Side chains at the interface of a minibinder and RraB

A tryptophan on a β-strand, with a methionine a little further along the chain, marks the site considered here on the ribonuclease E inhibitor RraB from Colwellia. The starting design, a 67-residue minibinder, met this surface with its second helix, a loop and a pair of strands. All structures and changes in binding described here were predicted, and none was measured.

Target sequence: MRKITLLTLVLISICGCSTKQINLEPSPFNYLKADQSLIELLIQKGSNAKKVHWVSFMVDCKSQQQVAEIISRAKVVGFDDDYIFYSEKRKLWSSSLSAYMKLNLSEISSFRAKLMPLIPSNSCETVGWGASVEM

Starting binder: MSEEEIKKLEKKKKKVIEQFKEKGKDDPDDFIWIFEKIKEPLEKLLETGKQFVFNFNYEDENFTFVI

In silico complex, binder last:
Amino acid sequence: MRKITLLTLVLISICGCSTKQINLEPSPFNYLKADQSLIELLIQKGSNAKKVHWVSFMVDCKSQQQVAEIISRAKVVGFDDDYIFYSEKRKLWSSSLSAYMKLNLSEISSFRAKLMPLIPSNSCETVGWGASVEM
Amino acid sequence: MSEEEIKKLEKKKKKVIEQFKEKGKDDPDDFIWIFEKIKEPLEKLLETGKQFVFNFNYEDENFTFVI
């Protein structure tokens, strides 16, 4: 009887001792859905998806050196830079990295896959992209 | 850049600001920061007359703009 009570108490404690459901990391952003939506809007505005578009990816970093390093490495894999900008309010260094590509998810995802490994986690992030309408 | 081109650029910037304000985002320092992010697209748009469409994350929301 005492052993059964202890086992019941341990089972209750185990059920009550589940790991904290605190997620210290944000959920992964759904790039696929966001990229598809932006492509569709470009097409709605008159873009011909088979034409080459100038596409610019925006990057924020906590330090100037990190942005400069990303720019240098991104040029090796087919990007050009726009410029480096600092926001005193946000304490972030920013740049845009551009490339020419057709307007489809495969091409956007391919260039994102080249860019994302260059982005140090916790200190830099990509914050969006844009393109000109090409009719 | 000509006076007419400067006026066109400022009109496009005002449209972006109005879209932010529509969503309750009205900090002028943030407008400066956002416009610096898209400075080259805006200049290219003036040269070619093409529209530019972009998204970005701002204060935990994703925004999409047409300019």
């Amino acid at each position: 009887m005492r052993k059964i009570t202890l086992l019941t108490l341990v089972l209750i404690s185990i059920c009550g001792c589940s790991t904290k459901q605190i997620n210290l990391e944000p959920s992964p952003f759904n790039y696929l859905k966001a990229d598809q939506s932006l492509i569709e809007l470009l097409i709605q505005k008159g873009s011909n998806a088979k034409k080459v578009h100038w596409v610019s990816f925006m990057v924020d970093c906590k330090s100037q050196q990190q942005v400069a390093e990303i720019i240098s490495r991104a040029k090796v894999v087919g990007f050009d830079d726009d410029y480096i900008f600092y926001s005193e309010k946000r304490k972030l260094w920013s740049s845009s990295l551009s490339a020419y590509m057709k307007l489809n998810l495969s091409e956007i995802s391919s260039f994102r896959a080249k860019l994302m490994p260059l982005i140090p986690s916790n200190s830099c992030e990509t914050v969006g992209w844009g393109a000109s309408v090409e009719m | 850049m000509s006076e007419e081109e400067i006026k066109k650029l400022e009109k496009k910037k005002k449209k972006v600001i109005e879209q932010f304000k529509e969503k309750g985002k009205d900090d002028p320092d943030d407008f400066i920061w956002i416009f610096e992010k898209i400075k080259e697209p805006l200049e290219k748009l003036l040269e070619t007359g093409k529209q530019f469409v972009f998204n970005f994350n701002y204060e935990d929301e994703n925004f999409t703009f047409v300019i």

Each step changed the parent, meaning the best design up to that point, and was compared with it. Residues belong to the binder unless marked as the target's.

Step 1. W33F shrank an aromatic side chain in the second helix, where Trp33 had rested against target Phe85 and Arg90. The change left predicted binding essentially unchanged and was not kept. Phe33 still met target Arg90 and exchanged target Phe85 for Ser87, while Lys37 lost touch with target Met58. The smaller ring apparently covered this patch about as well.

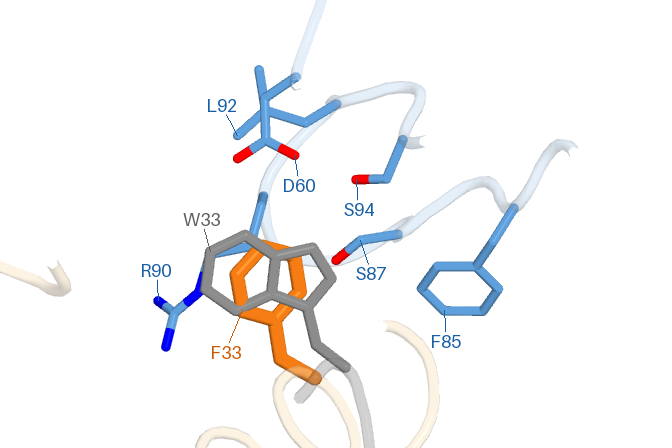
W33F near target Phe85, Ser87 and Arg90, with the old side chain gray, the new one orange and target residues blue, as in all the close-ups. These views use one predicted model apiece and draw its polar contacts as dashes; the text goes by what most predictions agree on, which may be fewer bonds.

Step 2. K50F replaced a loop lysine that had lain along target Glu134 and formed a salt bridge with it. With K50F, the predicted affinity fell sharply, and the parent stayed. The variant could not be placed reliably on the target, so its contacts were unknown. Losing the charge pair was a plausible cause, since a phenyl ring offers a carboxylate no such partner.

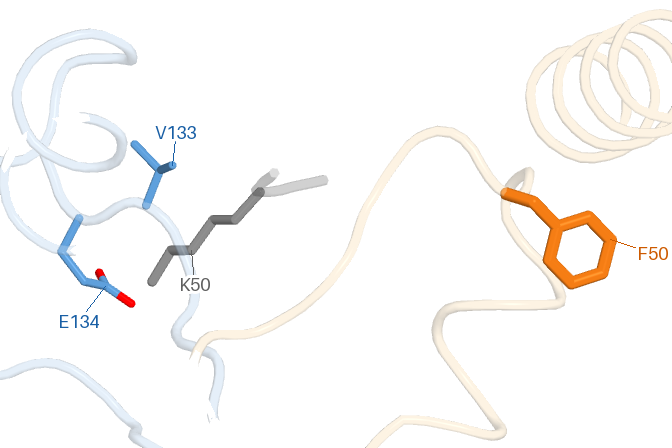
K50F overlaid on the parent's pose, beside target Val133 and Glu134.

Step 3. K50A cut the same lysine, the partner of target Glu134, back to a methyl group. Following K50A, modelled binding was reduced, and Lys50 was retained. Ala50 only grazed target Val133, and new contacts from Phe56 and Asn57 to target Val127 did not compensate. With both a small and a large neutral residue faring worse, the salt bridge itself probably mattered.

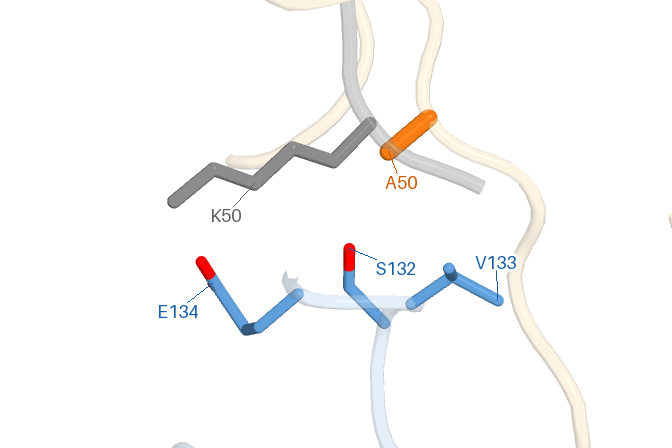
K50A beside target Ser132, Val133 and Glu134.

Step 4. K39F/K44Y/N62F introduced aromatic rings where Lys39 had touched target Tyr83, Lys44 had lain against target Trp54, and Asn62 had brushed target Phe29. If these changes were made, the binder was expected to bind worse, so none was kept. Tyr44 stayed on target Trp54 and Phe62 settled against target Phe29, but Phe39 found no lasting partner. Removing positive charge near an acidic part of the target may have hurt, though no single change could be blamed.

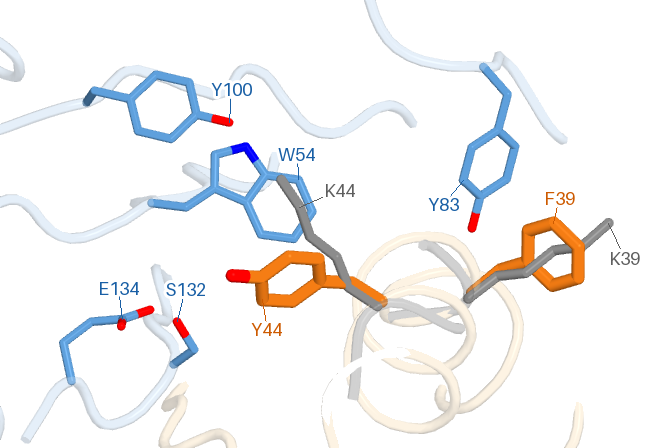
K44Y and K39F, with target Trp54, Tyr83 and Tyr100.

Step 5. E59I altered a loop glutamate at the fringe of the interface, in only glancing contact with target Arg90. The change weakened predicted binding and was dropped. Ile59 made no persistent contact, and neighbouring Tyr58 left target Arg90, although Asp29 gained a salt bridge to target Lys89. The glutamate may have supplied a longer-range attraction to this basic loop.

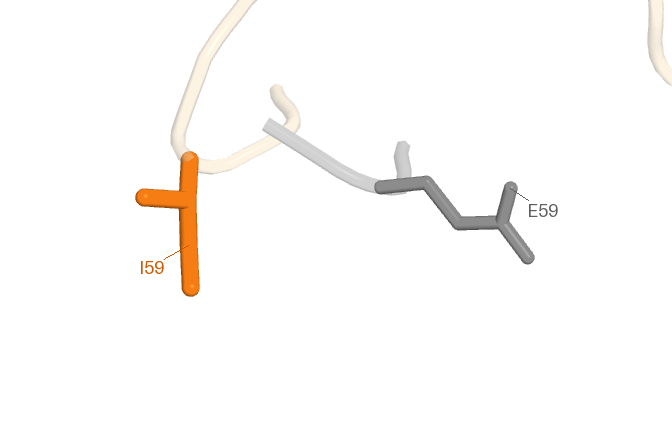
E59I with the parent overlaid on the new pose, and no target residue near enough to be drawn.

Step 6. F52E/V53T/N62R changed both strands. Phe52 had covered target Trp54 and Gly130 to Ser132. Val53 had sat against target Leu41 and Leu42, its backbone hydrogen-bonded to target Ala131, and Asn62 had skimmed target Phe29. With these changes, the computed affinity fell steeply, and the parent stood. No trustworthy arrangement of the complex emerged. Putting a charge and a hydroxyl into nonpolar contacts was a likely cause, but the changes were not separated.

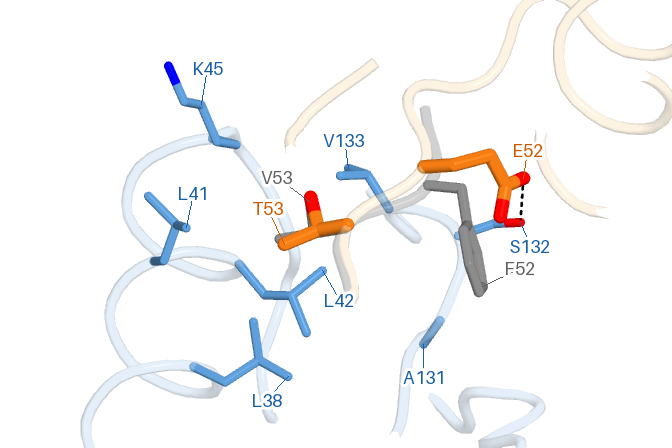
V53T and F52E, with target Leu41, Leu42, Ala131 and Ser132.

Step 7. D29E/E40H/K44R altered the second helix, where Asp29 had touched target Lys89, Glu40 had sat close to the like-charged target Asp82, and Lys44 had rested on target Trp54. Following these changes, predicted binding was enhanced, and the variant became the parent. Glu29 and Arg44 kept the old partners, while His40 lay against target Tyr83. Relief of the repulsion between acids was an attractive explanation, although the gain belonged to the set as a whole.

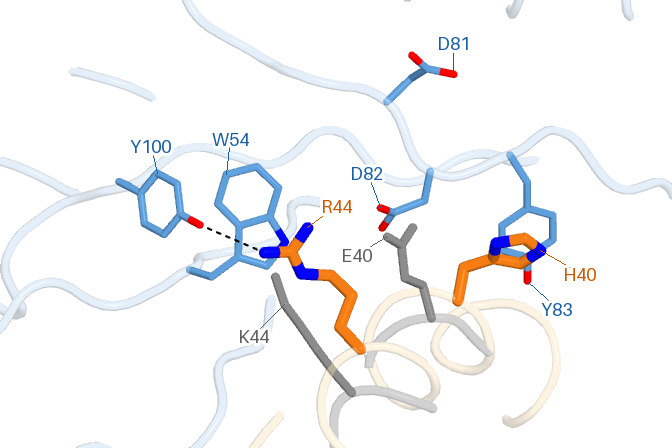
E40H and K44R, with target Trp54, Asp82, Tyr83 and Tyr100.

Step 8. H40F exchanged the imidazole lying against target Tyr83 for a phenyl ring. If this change was made, the binder was predicted to bind worse, so His40 stayed. Phe40 kept the contact with target Tyr83 and also pressed against target Asp82. A nonpolar ring beside a carboxylate probably hindered its hydration while offering no hydrogen bond in return.

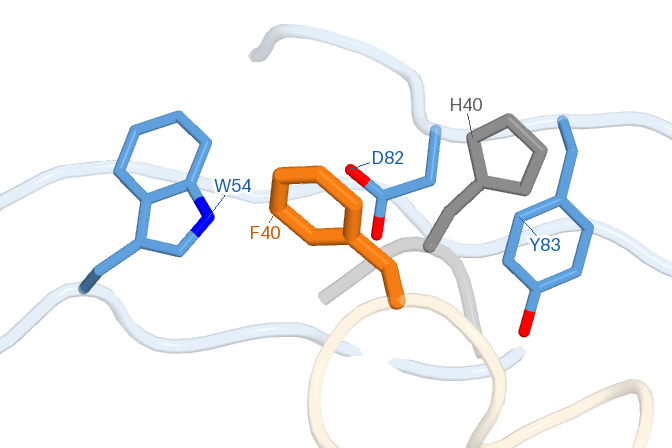
H40F among target Trp54, Asp82 and Tyr83.

Step 9. V66L lengthened a side chain on the second strand that had fitted against Leu41 and Lys45 of a target helix. The change greatly weakened modelled binding and was discarded. Leu66 reached only target Lys45. Along the first strand, Phe52 left target Gly130 and Phe56 left target Val127, while Phe54 gained target Met58 and Gly130. The loss of the compact, β-branched valine may have shifted how the strands sat.

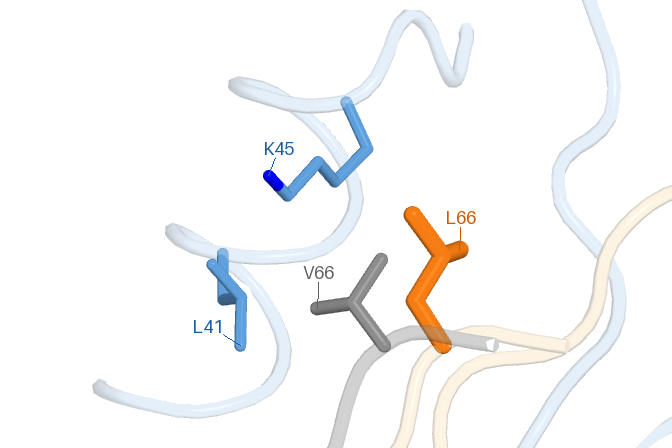
V66L beside target Leu41 and Lys45.

Step 10. H40K put a long, positively charged side chain in place of the histidine that touched target Tyr83. With H40K, the predicted affinity rose, and this became the parent. Lys40 lay against target Trp54 and Asp82, and nearby Pro41 regained contact with that tryptophan. No salt bridge appeared, but a positive charge near the acid and a flexible chain beside the ring plausibly suited both.

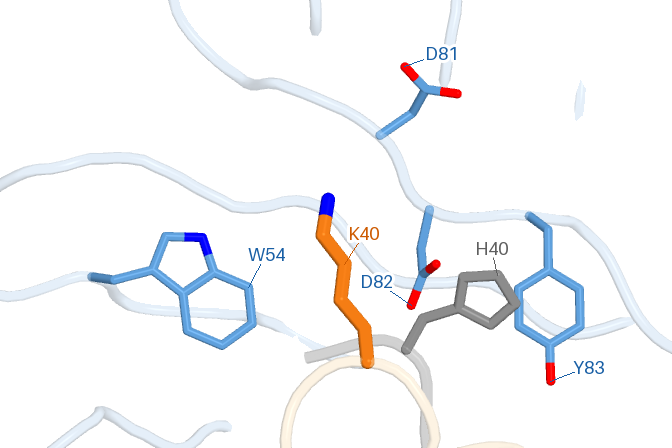
H40K among target Trp54, Asp81, Asp82 and Tyr83.

Step 11. F54V removed a ring on the first strand that had leaned on target Met58. Following F54V, computed binding was strongly reduced, and Phe54 was kept. Valine still touched target Met58 and added target Gly130, but Lys40 and Pro41 both left target Trp54. The local contacts did not explain so large a loss, and the ring may also have supported the binder's helix against its strands.

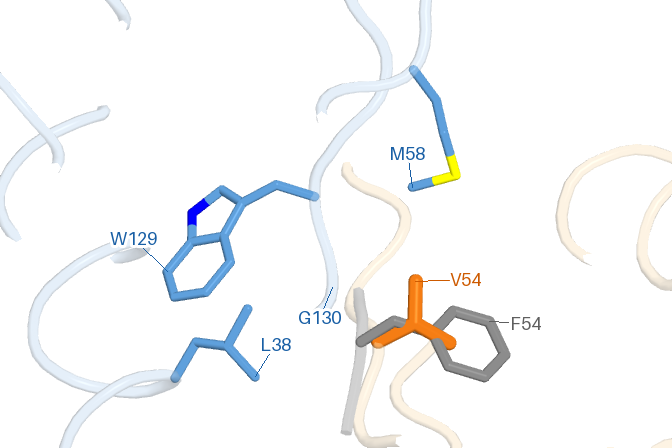
F54V with target Leu38, Met58, Trp129 and Gly130.

Step 12. K40N put a short, neutral amide in place of the lysine lying against target Trp54 and Asp82. If this change was made, the binder was expected to bind far worse, and Lys40 remained. Asn40 touched only target Tyr83, while Trp33 lost target Phe85 and Glu36 lost a backbone hydrogen bond with target Tyr83. Polarity alone seemed insufficient here, which pointed to lysine's charge, its reach, or both.

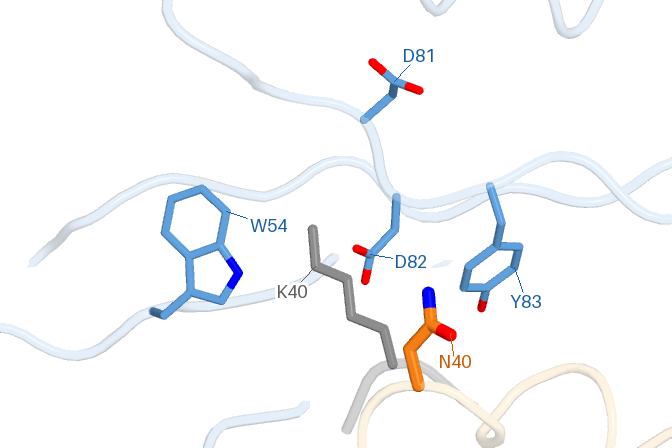
K40N among target Trp54, Asp82 and Tyr83.

Step 13. V66W placed a bulky indole at the valine that, in this parent, touched target Lys45. The change weakened predicted binding and was not adopted. Trp66 kept that contact without adding another, while Val53 gained target Leu38. Both larger residues tried here had lost to valine, perhaps because β-branching suited the strand. Size alone was not the explanation, since tryptophan cost less than leucine had in the earlier parent.

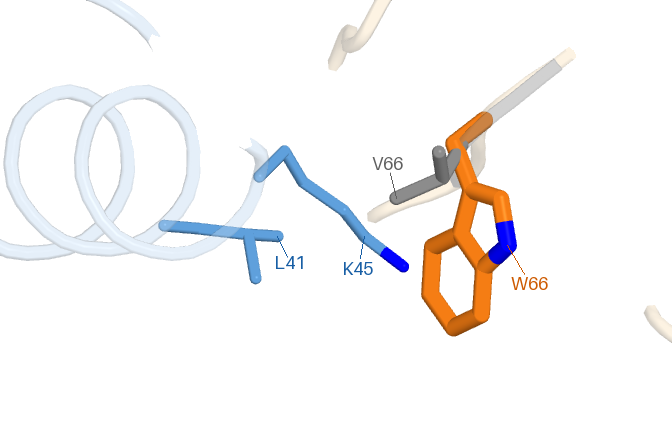
V66W beside target Leu41 and Lys45.

Step 14. F56V trimmed the first-strand ring that had spanned target Met58 and Val127. With F56V, the modelled affinity stayed about where it was, and the parent was retained. Val56 only brushed target Val127 and Gly128, but Ile38 came against target Met58 and Arg44 formed a hydrogen bond to target Tyr100. These contacts may have made up for the missing ring.

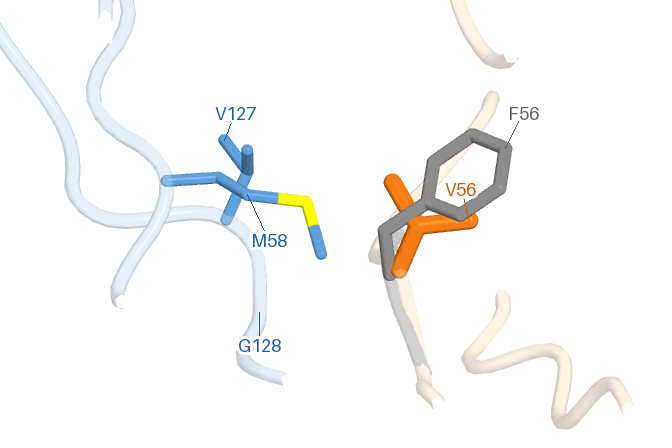
F56V with target Met58, Val127 and Gly128.

Step 15. Q51M changed the loop residue before the first strand, which had touched target Val133 and paired with it backbone to backbone. Following Q51M, predicted binding was greatly reduced, so Gln51 stayed. Met51 preserved both interactions and also reached target Lys45. Further away, Glu36 lost its hydrogen bond to target Tyr83 and Lys37 left target Phe85. The contacts gave no clear reason for so large a penalty.

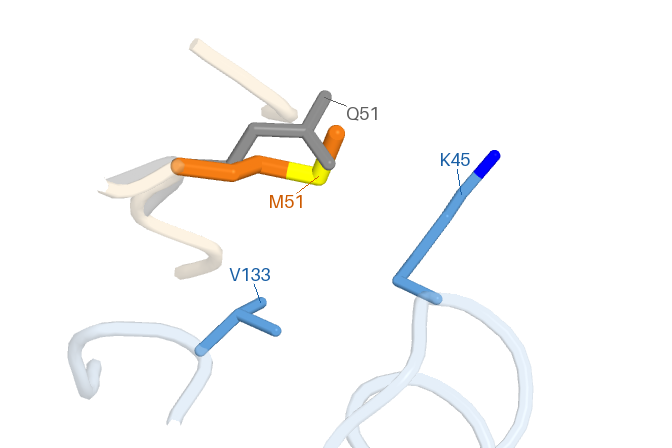
Q51M beside target Lys45 and Val133.

Step 16. E29I/F54Y/F56E altered Glu29, which had just reached target Lys89, Phe54, which had touched target Met58, and Phe56, which had covered target Met58 and Val127. If these changes were made, the binder was predicted to bind much worse, and all were dropped. Ile29 lay against target Lys89, Tyr54 met target Gly130, and Glu56 sat near the like-charged target Asp60. Asn57 lost its backbone pairing with target Val127. Repulsion at position 56 was a reasonable suspect, but it was not tested alone.

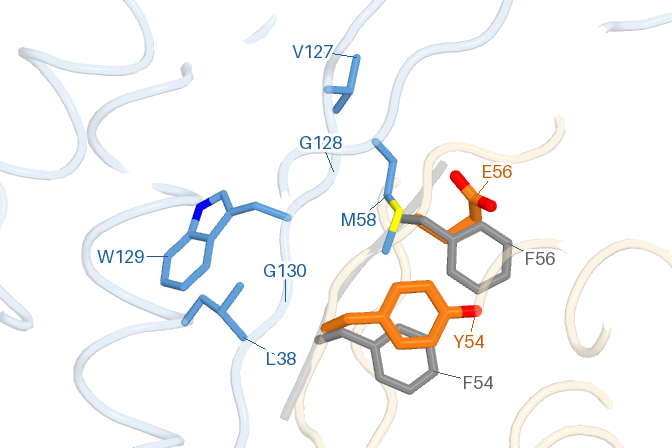
F54Y and F56E, with target Met58, Val127 and Gly130.

Step 17. D30W replaced a helix aspartate that had formed salt bridges with target Lys89 and Arg90. The change weakened computed binding, and Asp30 was retained. Trp30 lay against target Arg90, and Asp27 took up a salt bridge to that arginine while losing touch with target Lys89. An indole apparently served this basic loop less well than a carboxylate did.

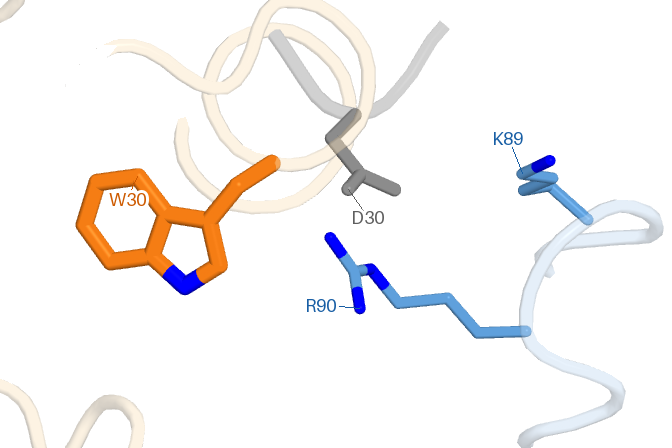
D30W beside target Lys89 and Arg90.

Step 18. K37H changed a helix lysine that had touched target Met58 and Phe85 and formed a salt bridge with target Asp60. With K37H, the predicted affinity rose, and the variant became the parent. His37 kept both nonpolar contacts, added target Ser94, and hydrogen-bonded to target Asp60, with a further hydrogen bond to target Ser96 involving the backbone. Ile38 reached target Met58, and Lys40 moved from target Trp54 to Tyr83. A compact ring with polar edges probably fitted this mixed surface well enough to outweigh the lost salt bridge.

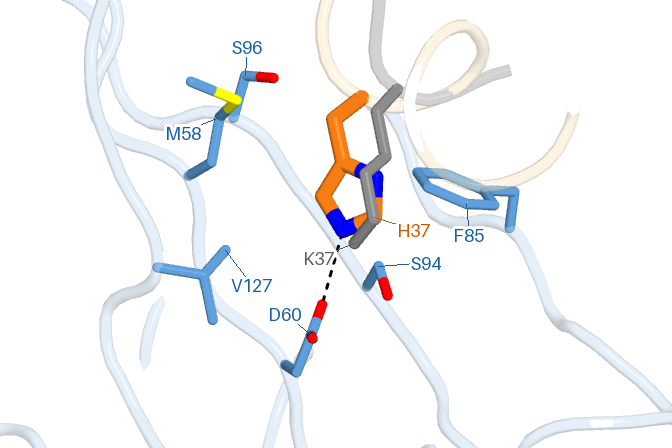
K37H among target Met58, Asp60, Phe85, Ser94 and Ser96.

Step 19. N55S shortened a first-strand asparagine that had touched target Leu38 and bonded to the backbone of target Trp129 through both main chain and side chain. Following N55S, modelled binding was practically unaltered, and the parent stayed. Ser55 kept only the main-chain pairing, and Asn57 and Asn62 left target Phe29. The backbone therefore seemed to matter more than the side chain here.

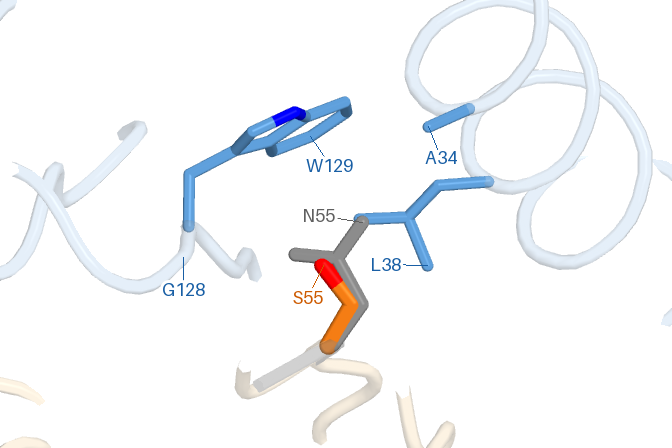
N55S with target Ala34, Leu38 and Trp129.

The best design came from step 18. It differed from the start by D29E/K37H/E40K/K44R and was predicted to bind far better, with a confidently modelled interface.

Final binder: MSEEEIKKLEKKKKKVIEQFKEKGKDDPEDFIWIFEHIKKPLERLLETGKQFVFNFNYEDENFTFVI

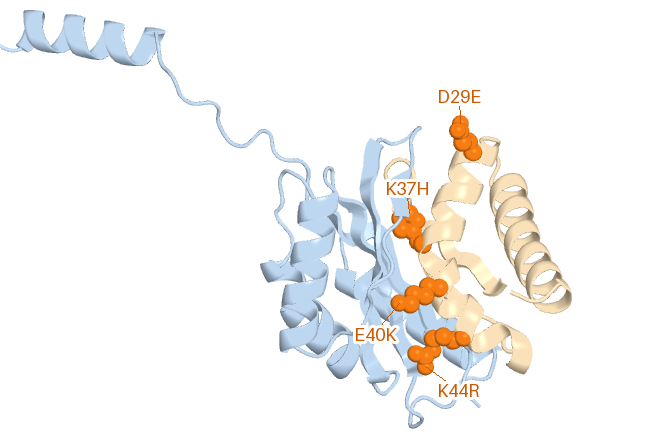
The final complex, with the target pale blue, the binder pale orange and the side chains that differ from the start as orange spheres.

Taken together, the predictions favored a binder that paired its backbone with target Val127, Trp129, Ala131 and Val133. Nonpolar Phe52 and Val53 lined this pairing, though they were only ever changed together. Phenylalanine was preferred at 54, despite having no direct target contact in the final model, as were glutamine at 51 and valine at 66, beside target Leu41 and Lys45. Positions 33, 55 and 56 tolerated the smaller residues tried.

Along the helix, the predictions favored histidine at 37, among target Met58, Asp60 and Phe85, and lysine at 40, near target Asp82 and Tyr83. Arg44 lay against target Trp54, but its own contribution was never isolated. Around the edges, the preference was for complementary charge, with Lys50 facing target Glu134, and Asp30 and, more loosely, Glu59 near the basic loop holding target Lys89 and Arg90. The changes to avoid, by these predictions, were hydrophobic replacements for those charges, a phenyl ring or short amide at 40, larger residues at 66, and probably acids next to target Asp60 or Asp82.